# A helical minibinder against a bacterial DUF6924 protein

The target was a bacterial protein containing a DUF6924 domain, and the sequence used may represent a single domain of it.

Target sequence: MKKLPKTDNSLVLRSDFSDDSAWESICAAIREPVGEFRAFVDCINDSDYEGLTIEQLIAIAPKGSDHSFVFIVDRTALTHVEHPILVVDLYDEPGRTFRVIPREMWSVENNLSIANMEYCEFAVSVDQDGIFRGFPQS

The starting design was a minibinder of 77 residues: LSEADLRAIQALAKELAEVRKEIRAEAGSPQEANEGFPNRIMGKIKEFIGDNFGEVSEEEFFEISNVVLIHLKKITQ

Here is the predicted structure of the unmutated complex.
């Protein structure tokens, strides 16, 4: 499993390669501005990450690496009607996960990447199904 | 971006690091941090872009915004 790409942007890793059209559509939805906001990500379409597990991710991105979190587009993200994207903590509680819908990616990405909010503030704000769909007034 | 533009961006990022401290100290909930922080920080970035570059395309706005946020990201607590 190769190291994560070097970039100043947050990462979206493709881990399921069963549907290229869905992948492209999800990446487009992620990049879609929401008002004056946008998630600043690189969408990584590299088959070396096919089947990437959380344990493998932690092994290639230990605490103190360039990224404190990553997004993963897995089978659930491709097939679920809302395309919930996996958000993996790599800093405070490595391996902790929650999911976010593409329309709310900007909030998670912007706030985490500049350290305005901590991972756990989003992780505790998810709906019953583990999906972050925004704060009540966002 | 010119060298002068990058210096101005660095100065803005330093100012935004202080705004980030204020927001984190003042917010009583994740909702408040989320509502106040992107708007206060992005509000200052929007003002900066208008003052220094005038009218810009949507893509130019996000490109410049990202450069500012990358500089801010590199300023640790």
């Amino acid at each position: 499993m190769k190291k994560l790409p070097k970039t100043d942007n947050s990462l979206v890793l493709r881990s399921d390669f069963s549907d290229d059209s869905a992948w492209e559509s999800i990446c487009a939805a992620i990049r879609e501005p929401v008002g004056e906001f946008r998630a600043f990500v690189d969408c990584i379409n590299d088959s070396d990450y096919e089947g990437l597990t959380i344990e493998q991710l932690i092994a290639i991105a230990p605490k103190g690496s360039d990224h404190s979190f990553v997004f993963i587009v897995d089978r659930t993200a491709l097939t679920h009607v809302e395309h919930p994207i996996l958000v993996v903590d790599l800093y405070d509680e490595p391996g902790r996960t929650f999911r976010v819908i593409p329309r709310e990616m900007w909030s998670v990405e912007n706030n985490l990447s500049i350290a305005n909010m901590e991972y756990c503030e989003f992780a505790v704000s998810v709906d019953q199904d583990g999906i972050f769909r925004g704060f009540p007034q966002s | 971006l010119s060298e002068a533009d990058l210096r101005a961006i660095q100065a803005l990022a330093k100012e935004l690091a202080e705004v980030r401290k204020e927001i984190r100290a003042e917010a009583g909930s994740p909702q408040e941090a989320n509502e106040g922080f992107p708007n206060r920080i992005m509000g200052k970035i929007k003002e900066f872009i208008g003052d220094n570059f005038g009218e810009v395309s949507e893509e130019e706005f996000f490109e410049i915004s990202n450069v500012v946020l990358i500089h801010l990201k590199k300023i640790t607590q």

The site on the target combined a helical stretch bearing Trp106, Asn111 and Ile114, the strand residue Phe40, and loops carrying Asp8, Glu36, Phe37, Asn116 and Phe135. It thus offered greasy side chains alongside amides and acids. No experimental measurements were used, so all structures and binding effects here are computational predictions.

In each round, a script edited the best design so far, called the incumbent. All edits were to the binder.

## Round 1: R20V/A33K

The predicted grip of the R20V/A33K variant on the target tightened, and it became the incumbent. In helix 1, Val20 kept the arginine's contact with target Asn116 but gave up a hydrogen bond to the backbone of target Ile114, which binder Thr76 now engaged. In helix 2, Lys33 lay against target Met117 as alanine had, adding a salt bridge to target Glu121 and a backbone hydrogen bond to Asn116. This round alone could not apportion the credit.

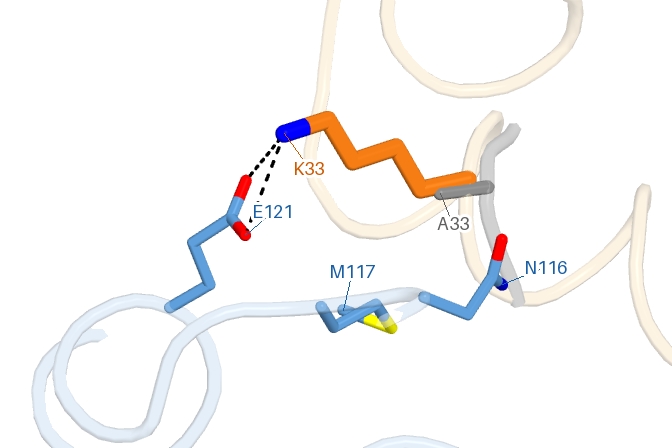
A33K beside target Asn116, Met117 and Glu121, with the old side chain gray, the new one orange and target residues blue. Dashes in these pictures mark polar contacts in a single prediction; a bond that most other predictions lack is treated as absent in the text.

## Round 2: P38Q

The computed verdict on P38Q was improved binding, and the edit was carried forward. Pro38 in helix 2 had touched only target Phe37, whereas glutamine also reached target Trp106. The binder's own Phe37 gained contact with target Asn111. Proline lacks a backbone amide hydrogen and constrains a helix, so its removal may have let this segment settle more closely.

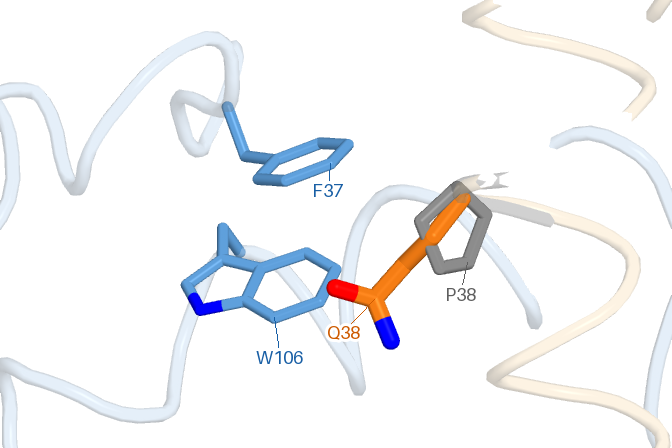
P38Q with target Phe37 and Trp106.

## Round 3: Q31E/F62Y

Put simply, Q31E/F62Y was predicted to leave the binder sticking just as before, and the incumbent stayed. In helix 2, Glu31 retained target Phe135 but lost target Pro136, including a backbone hydrogen bond that a carboxylate cannot donate. In helix 3, Tyr62 gained a hydrogen bond to the backbone of target Gly35 while leaving target Phe37 and Phe40. Gains and losses may have balanced.

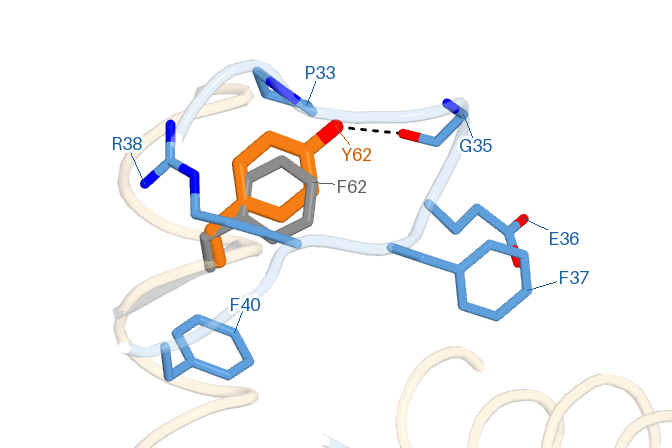
F62Y among target Pro33, Gly35, Glu36, Phe37, Arg38 and Phe40.

## Round 4: E58D

Introducing E58D preserved the binder's predicted affinity, and the edit was set aside. Glu58 in helix 3 had only grazed target Pro33, and the shorter aspartate made no lasting contact, suggesting that little was at stake.

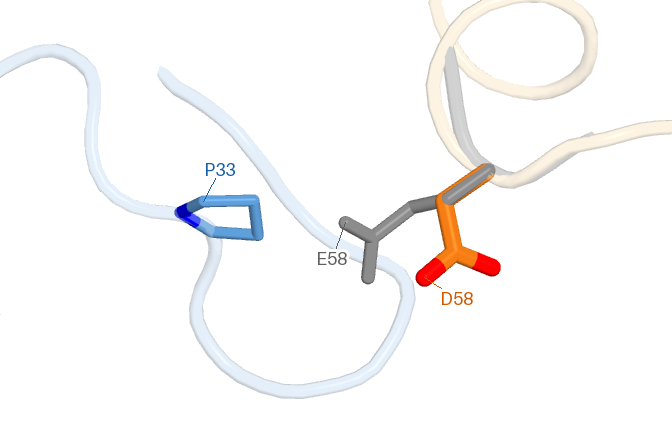
E58D near target Pro33.

## Round 5: K33A

Relative to the incumbent, K33A seemed to leave modelled complex formation unaffected, so lysine stayed. Alanine lost the salt bridge to target Glu121 but kept the contact with target Met117 and the backbone hydrogen bond to target Asn116, which binder Ile23 now also touched. The salt bridge therefore looked dispensable, pointing to R20V as the likelier source of the first gain.

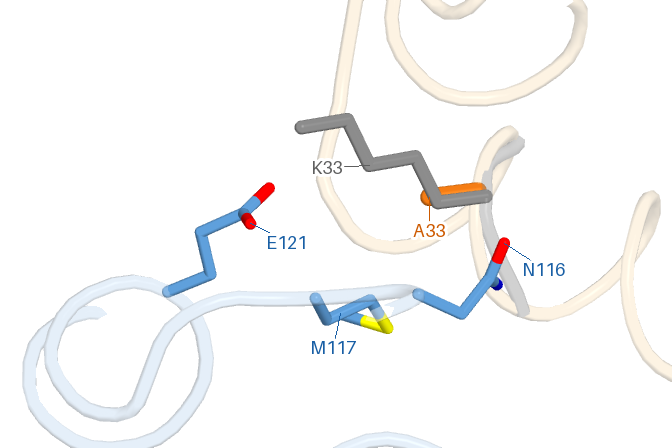
K33A with target Asn116, Met117 and Glu121.

## Round 6: Q31E/F37Y

The modelled grip of the Q31E/F37Y variant neither tightened nor loosened, and neither edit was kept. Glu31 again let go of target Pro136. Binder Tyr37 in helix 2 retained the phenylalanine's contacts with target Phe37, Trp106, Asn110, Asn111 and Ile114, and added a hydrogen bond to Asn110. The pairing left open whether one edit masked the other.

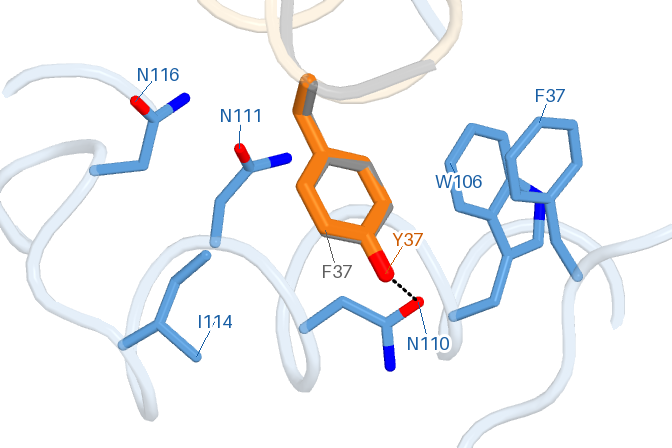
F37Y among target Phe37, Trp106, Asn110, Asn111, Ile114 and Asn116.

## Round 7: V20Y

The computed verdict on V20Y was reduced binding, and valine remained. Tyrosine kept the contact with target Asn116, added one with target Ala115 and hydrogen-bonded to its backbone, while binder Lys73 gained contact with target Ile114. These additions did not explain the decline. Since the long arginine had also belonged to a weaker design, a compact side chain may simply fit better beside this loop.

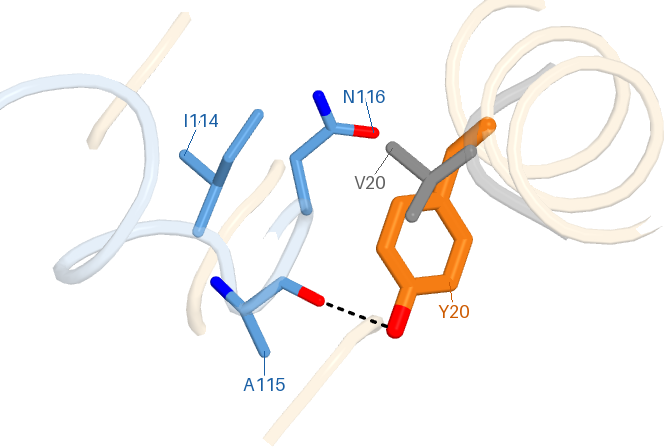
V20Y beside target Ile114, Ala115 and Asn116.

## Round 8: F37Y

F37Y by itself was predicted to make the binder stick just as before, and it was not adopted. The ring kept its partners, and the hydroxyl again bonded to target Asn110. A new hydrogen bond often only replaces one made to water, which could explain the lack of benefit.

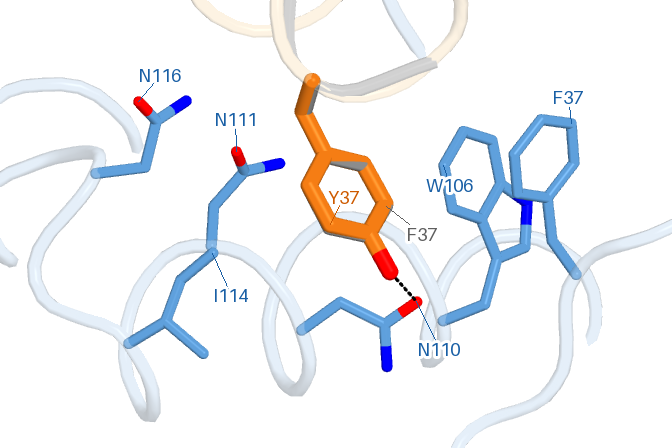
F37Y with target Phe37, Trp106, Asn110, Asn111, Ile114 and Asn116.

## Round 9: R24K

Introducing R24K maintained the predicted affinity, so the incumbent stood. Like arginine, lysine at this helix 1 position formed a salt bridge with target Glu118 and a hydrogen bond to the backbone of target Ala115. It also touched target Asn116. Either long, positive side chain apparently served.

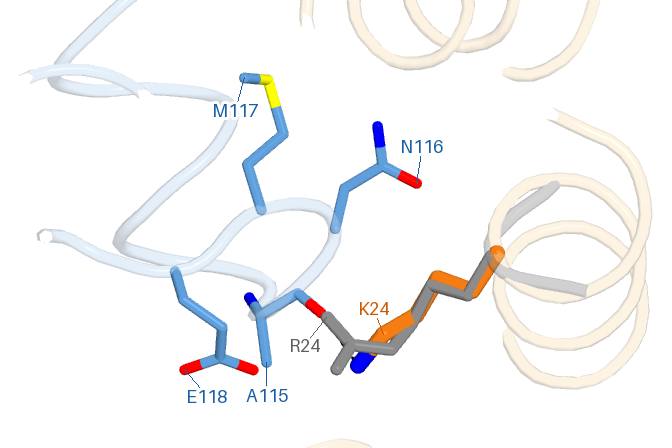
R24K with target Ala115, Asn116, Met117 and Glu118.

## Round 10: F37Y/E55D

Against the incumbent, F37Y/E55D appeared to leave computed complex formation unaffected, and both edits were dropped. Binder Tyr37 reproduced the ring contacts and the hydrogen bond to target Asn110. Position 55, in a binder loop, had no persistent contact with the target as either acid.

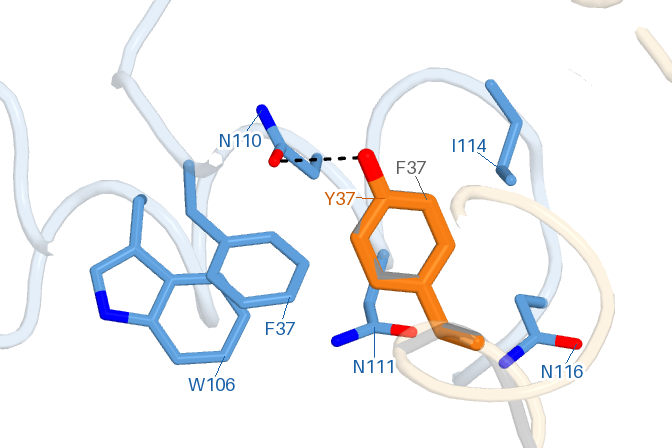
F37Y surrounded by target Phe37, Trp106, Asn110, Asn111, Ile114 and Asn116.

## Round 11: Q38V

The predicted grip of the Q38V variant held steady, and glutamine was retained. Valine rested against target Phe37 and Trp106 just as glutamine had. The earlier gain here thus probably owed more to replacing proline and reaching Trp106 than to the amide group.

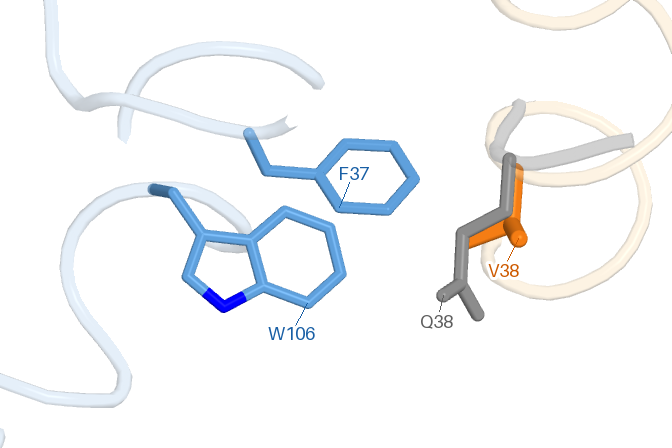
Q38V against target Phe37 and Trp106.

## Round 12: K46R

The modelled verdict on K46R was unchanged binding, and lysine stayed. Arginine at this helix 2 position preserved the salt bridge to target Glu36 but no longer packed against it. The charge pairing seemed indifferent to which base supplied it.

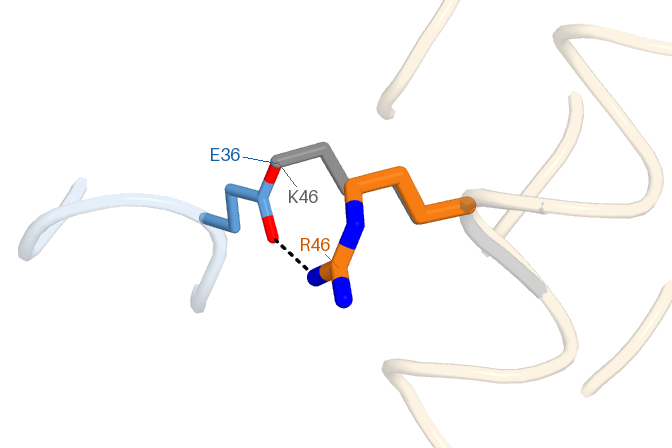
K46R opposite target Glu36.

## Round 13: Q31F

In short, Q31F was expected to leave the binder sticking as tightly as before, and it was not kept. Phenylalanine stayed on target Phe135 and reached target Gln137, but lost target Pro136 and the hydrogen bond to its backbone. Amide, acid and aromatic ring had now all been tolerated here, each touching Phe135.

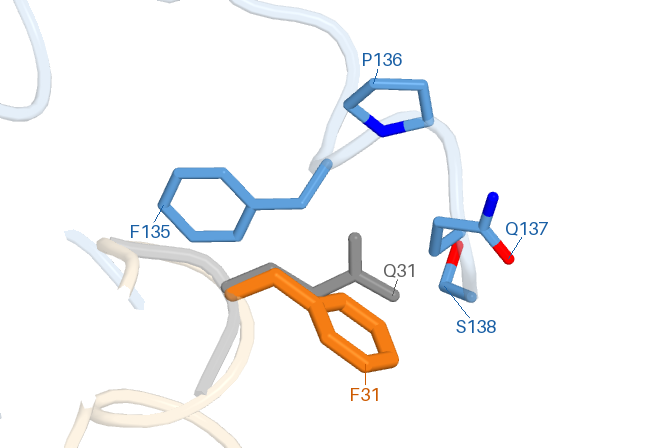
Q31F near target Phe135, Pro136, Gln137 and Ser138.

## Round 14: Q38R/E59D

Introducing Q38R/E59D kept the computed affinity level, leaving the incumbent in place. Binder Arg38 contacted target Phe37 and Trp106, as glutamine and valine had, consistent with a position open to varied chemistry. In helix 3, shortening Glu59 to aspartate removed only a faint contact with target Arg38.

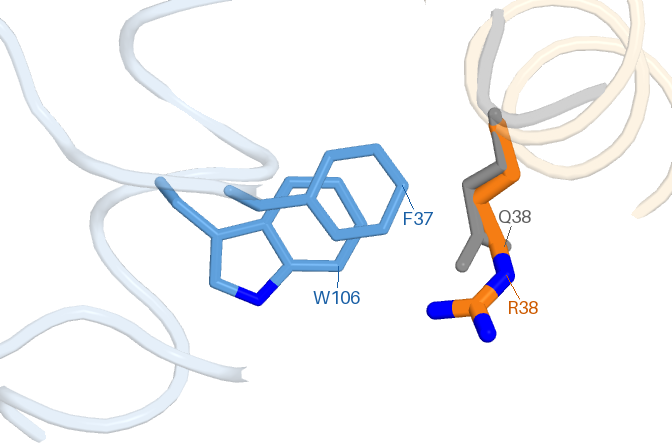
Q38R against target Phe37 and Trp106.

## Round 15: E35K

Relative to the incumbent, E35K seemed neither to favor nor to disfavor the modelled complex, and it was set aside. Glu35 in helix 2 had just brushed target Ser138, and lysine found no stable partner, although binder Lys73 gained contact with target Ile114. The charge reversal was probably tolerated because it lay at the rim.

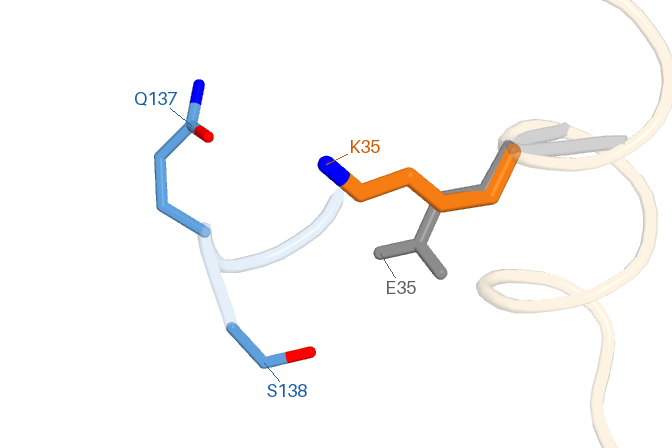
E35K near target Gln137 and Ser138.

## Round 16: K33L/L72Q

The predicted grip of the K33L/L72Q variant was neither tighter nor looser, and the incumbent stayed. Leu33 kept target Met117 and the backbone hydrogen bond to target Asn116, while the salt bridge to target Glu121 passed to binder Arg24. In helix 3, Gln72 touched target Ile114 as leucine had. Binder Arg24 and Thr76 lost their hydrogen bonds to the target backbone, suggesting some slack in this polar network.

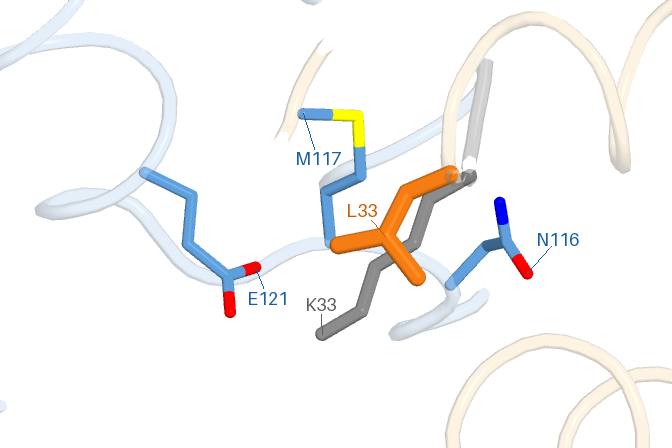
K33L with target Asn116, Met117 and Glu121.

## Round 17: Q77E

The computed verdict on Q77E was unchanged binding, and the edit was not adopted. The binder's terminal glutamine had only skimmed target Ser113, and glutamate made no sustained contact, so the added charge presumably faced solvent.

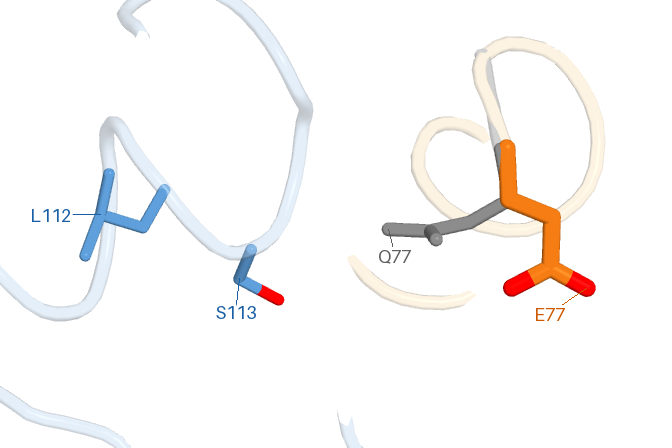
Q77E near target Leu112 and Ser113.

## Round 18: N34D

Put plainly, N34D was predicted to make the binder stick much as before, and asparagine remained. Aspartate at this helix 2 position kept the hydrogen bonds to target Ser107 and Asn111 and the contact with target Phe135. Both side chains are similar in size and can accept hydrogen bonds, which probably made them interchangeable.

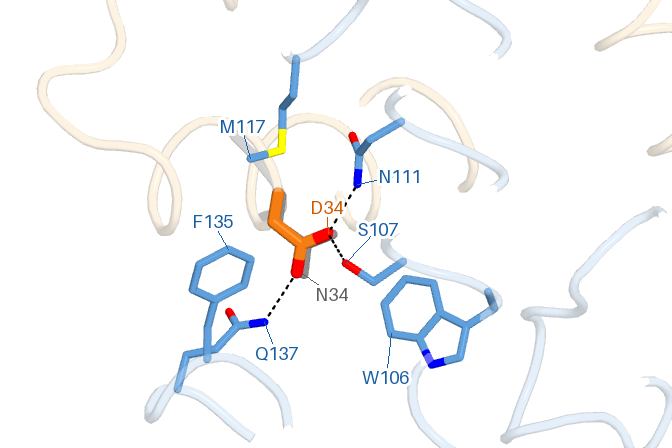
N34D among target Trp106, Ser107, Asn111, Met117, Phe135 and Gln137.

## Round 19: E35Q/L72A

Introducing E35Q/L72A preserved the predicted affinity, and neither edit was kept. Gln35 turned a glancing contact with target Ser138 into a hydrogen bond, while Ala72 nearly lost touch with target Ile114. Binder Thr76 now packed against Ile114 and binder Ile23 against target Asn116, but binder Lys73 lost its hydrogen bond to the backbone of target Asp8. These small shifts may have offset one another.

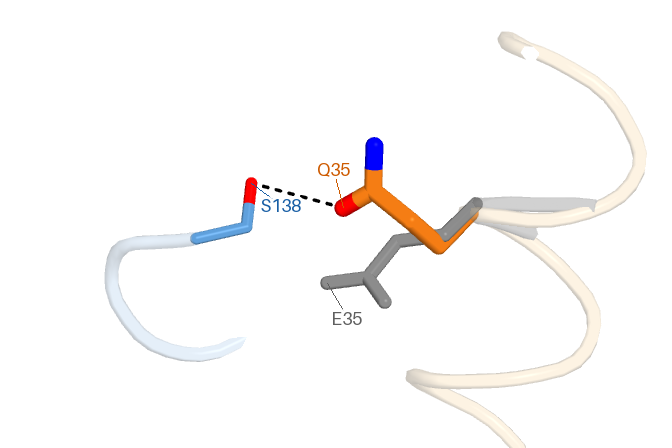
E35Q beside target Ser138.

## The resulting design

The overall best design carried R20V/A33K/P38Q. Its predicted binding was far better than that of the start, and its interface was modelled with confidence.

Final sequence: LSEADLRAIQALAKELAEVVKEIRAEAGSPQEKNEGFQNRIMGKIKEFIGDNFGEVSEEEFFEISNVVLIHLKKITQ

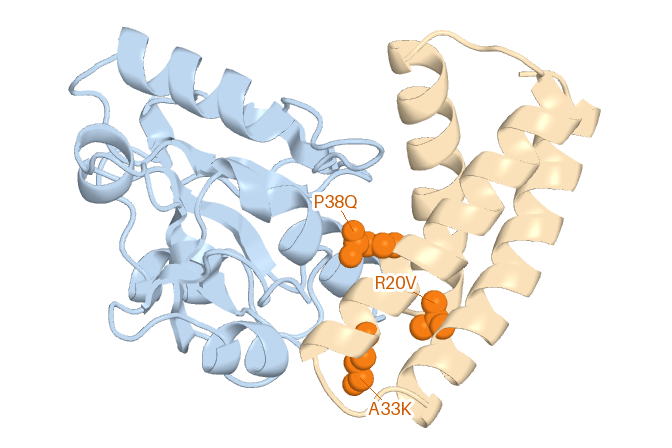
The whole final complex, with the target pale blue, the binder pale orange and side chains differing from the start as orange spheres.

## What this target wants from a binder

The predictions favored a compact side chain such as valine at binder position 20, beside target Asn116, and a replacement for proline at position 38 that reached target Phe37 and Trp106. Glutamine, valine and arginine all served there.

The broadest contacts came from the binder's aromatic residues, Phe37 against the target's Trp106 and Ile114 region and Phe62 across the target surface from Pro33 to Phe40. Tyrosine was tolerated at both positions, though at 62 it was tried only in a pair. Binder Met42, Phe61, Asn66, Leu69, Ile70 and Lys73 extended the interface but were never varied.

Among polar contacts, the models accepted asparagine or aspartate at binder position 34, facing target Ser107 and Asn111, and either lysine or arginine at positions 24 and 46, facing target Glu118 and Glu36. Binder positions 31, 33, 35 and 72 were permissive.

The predictions argued against proline at binder position 38 and bulk at position 20, most directly tyrosine. Extra hydrogen bonds and altered charges at the rim brought no predicted gain.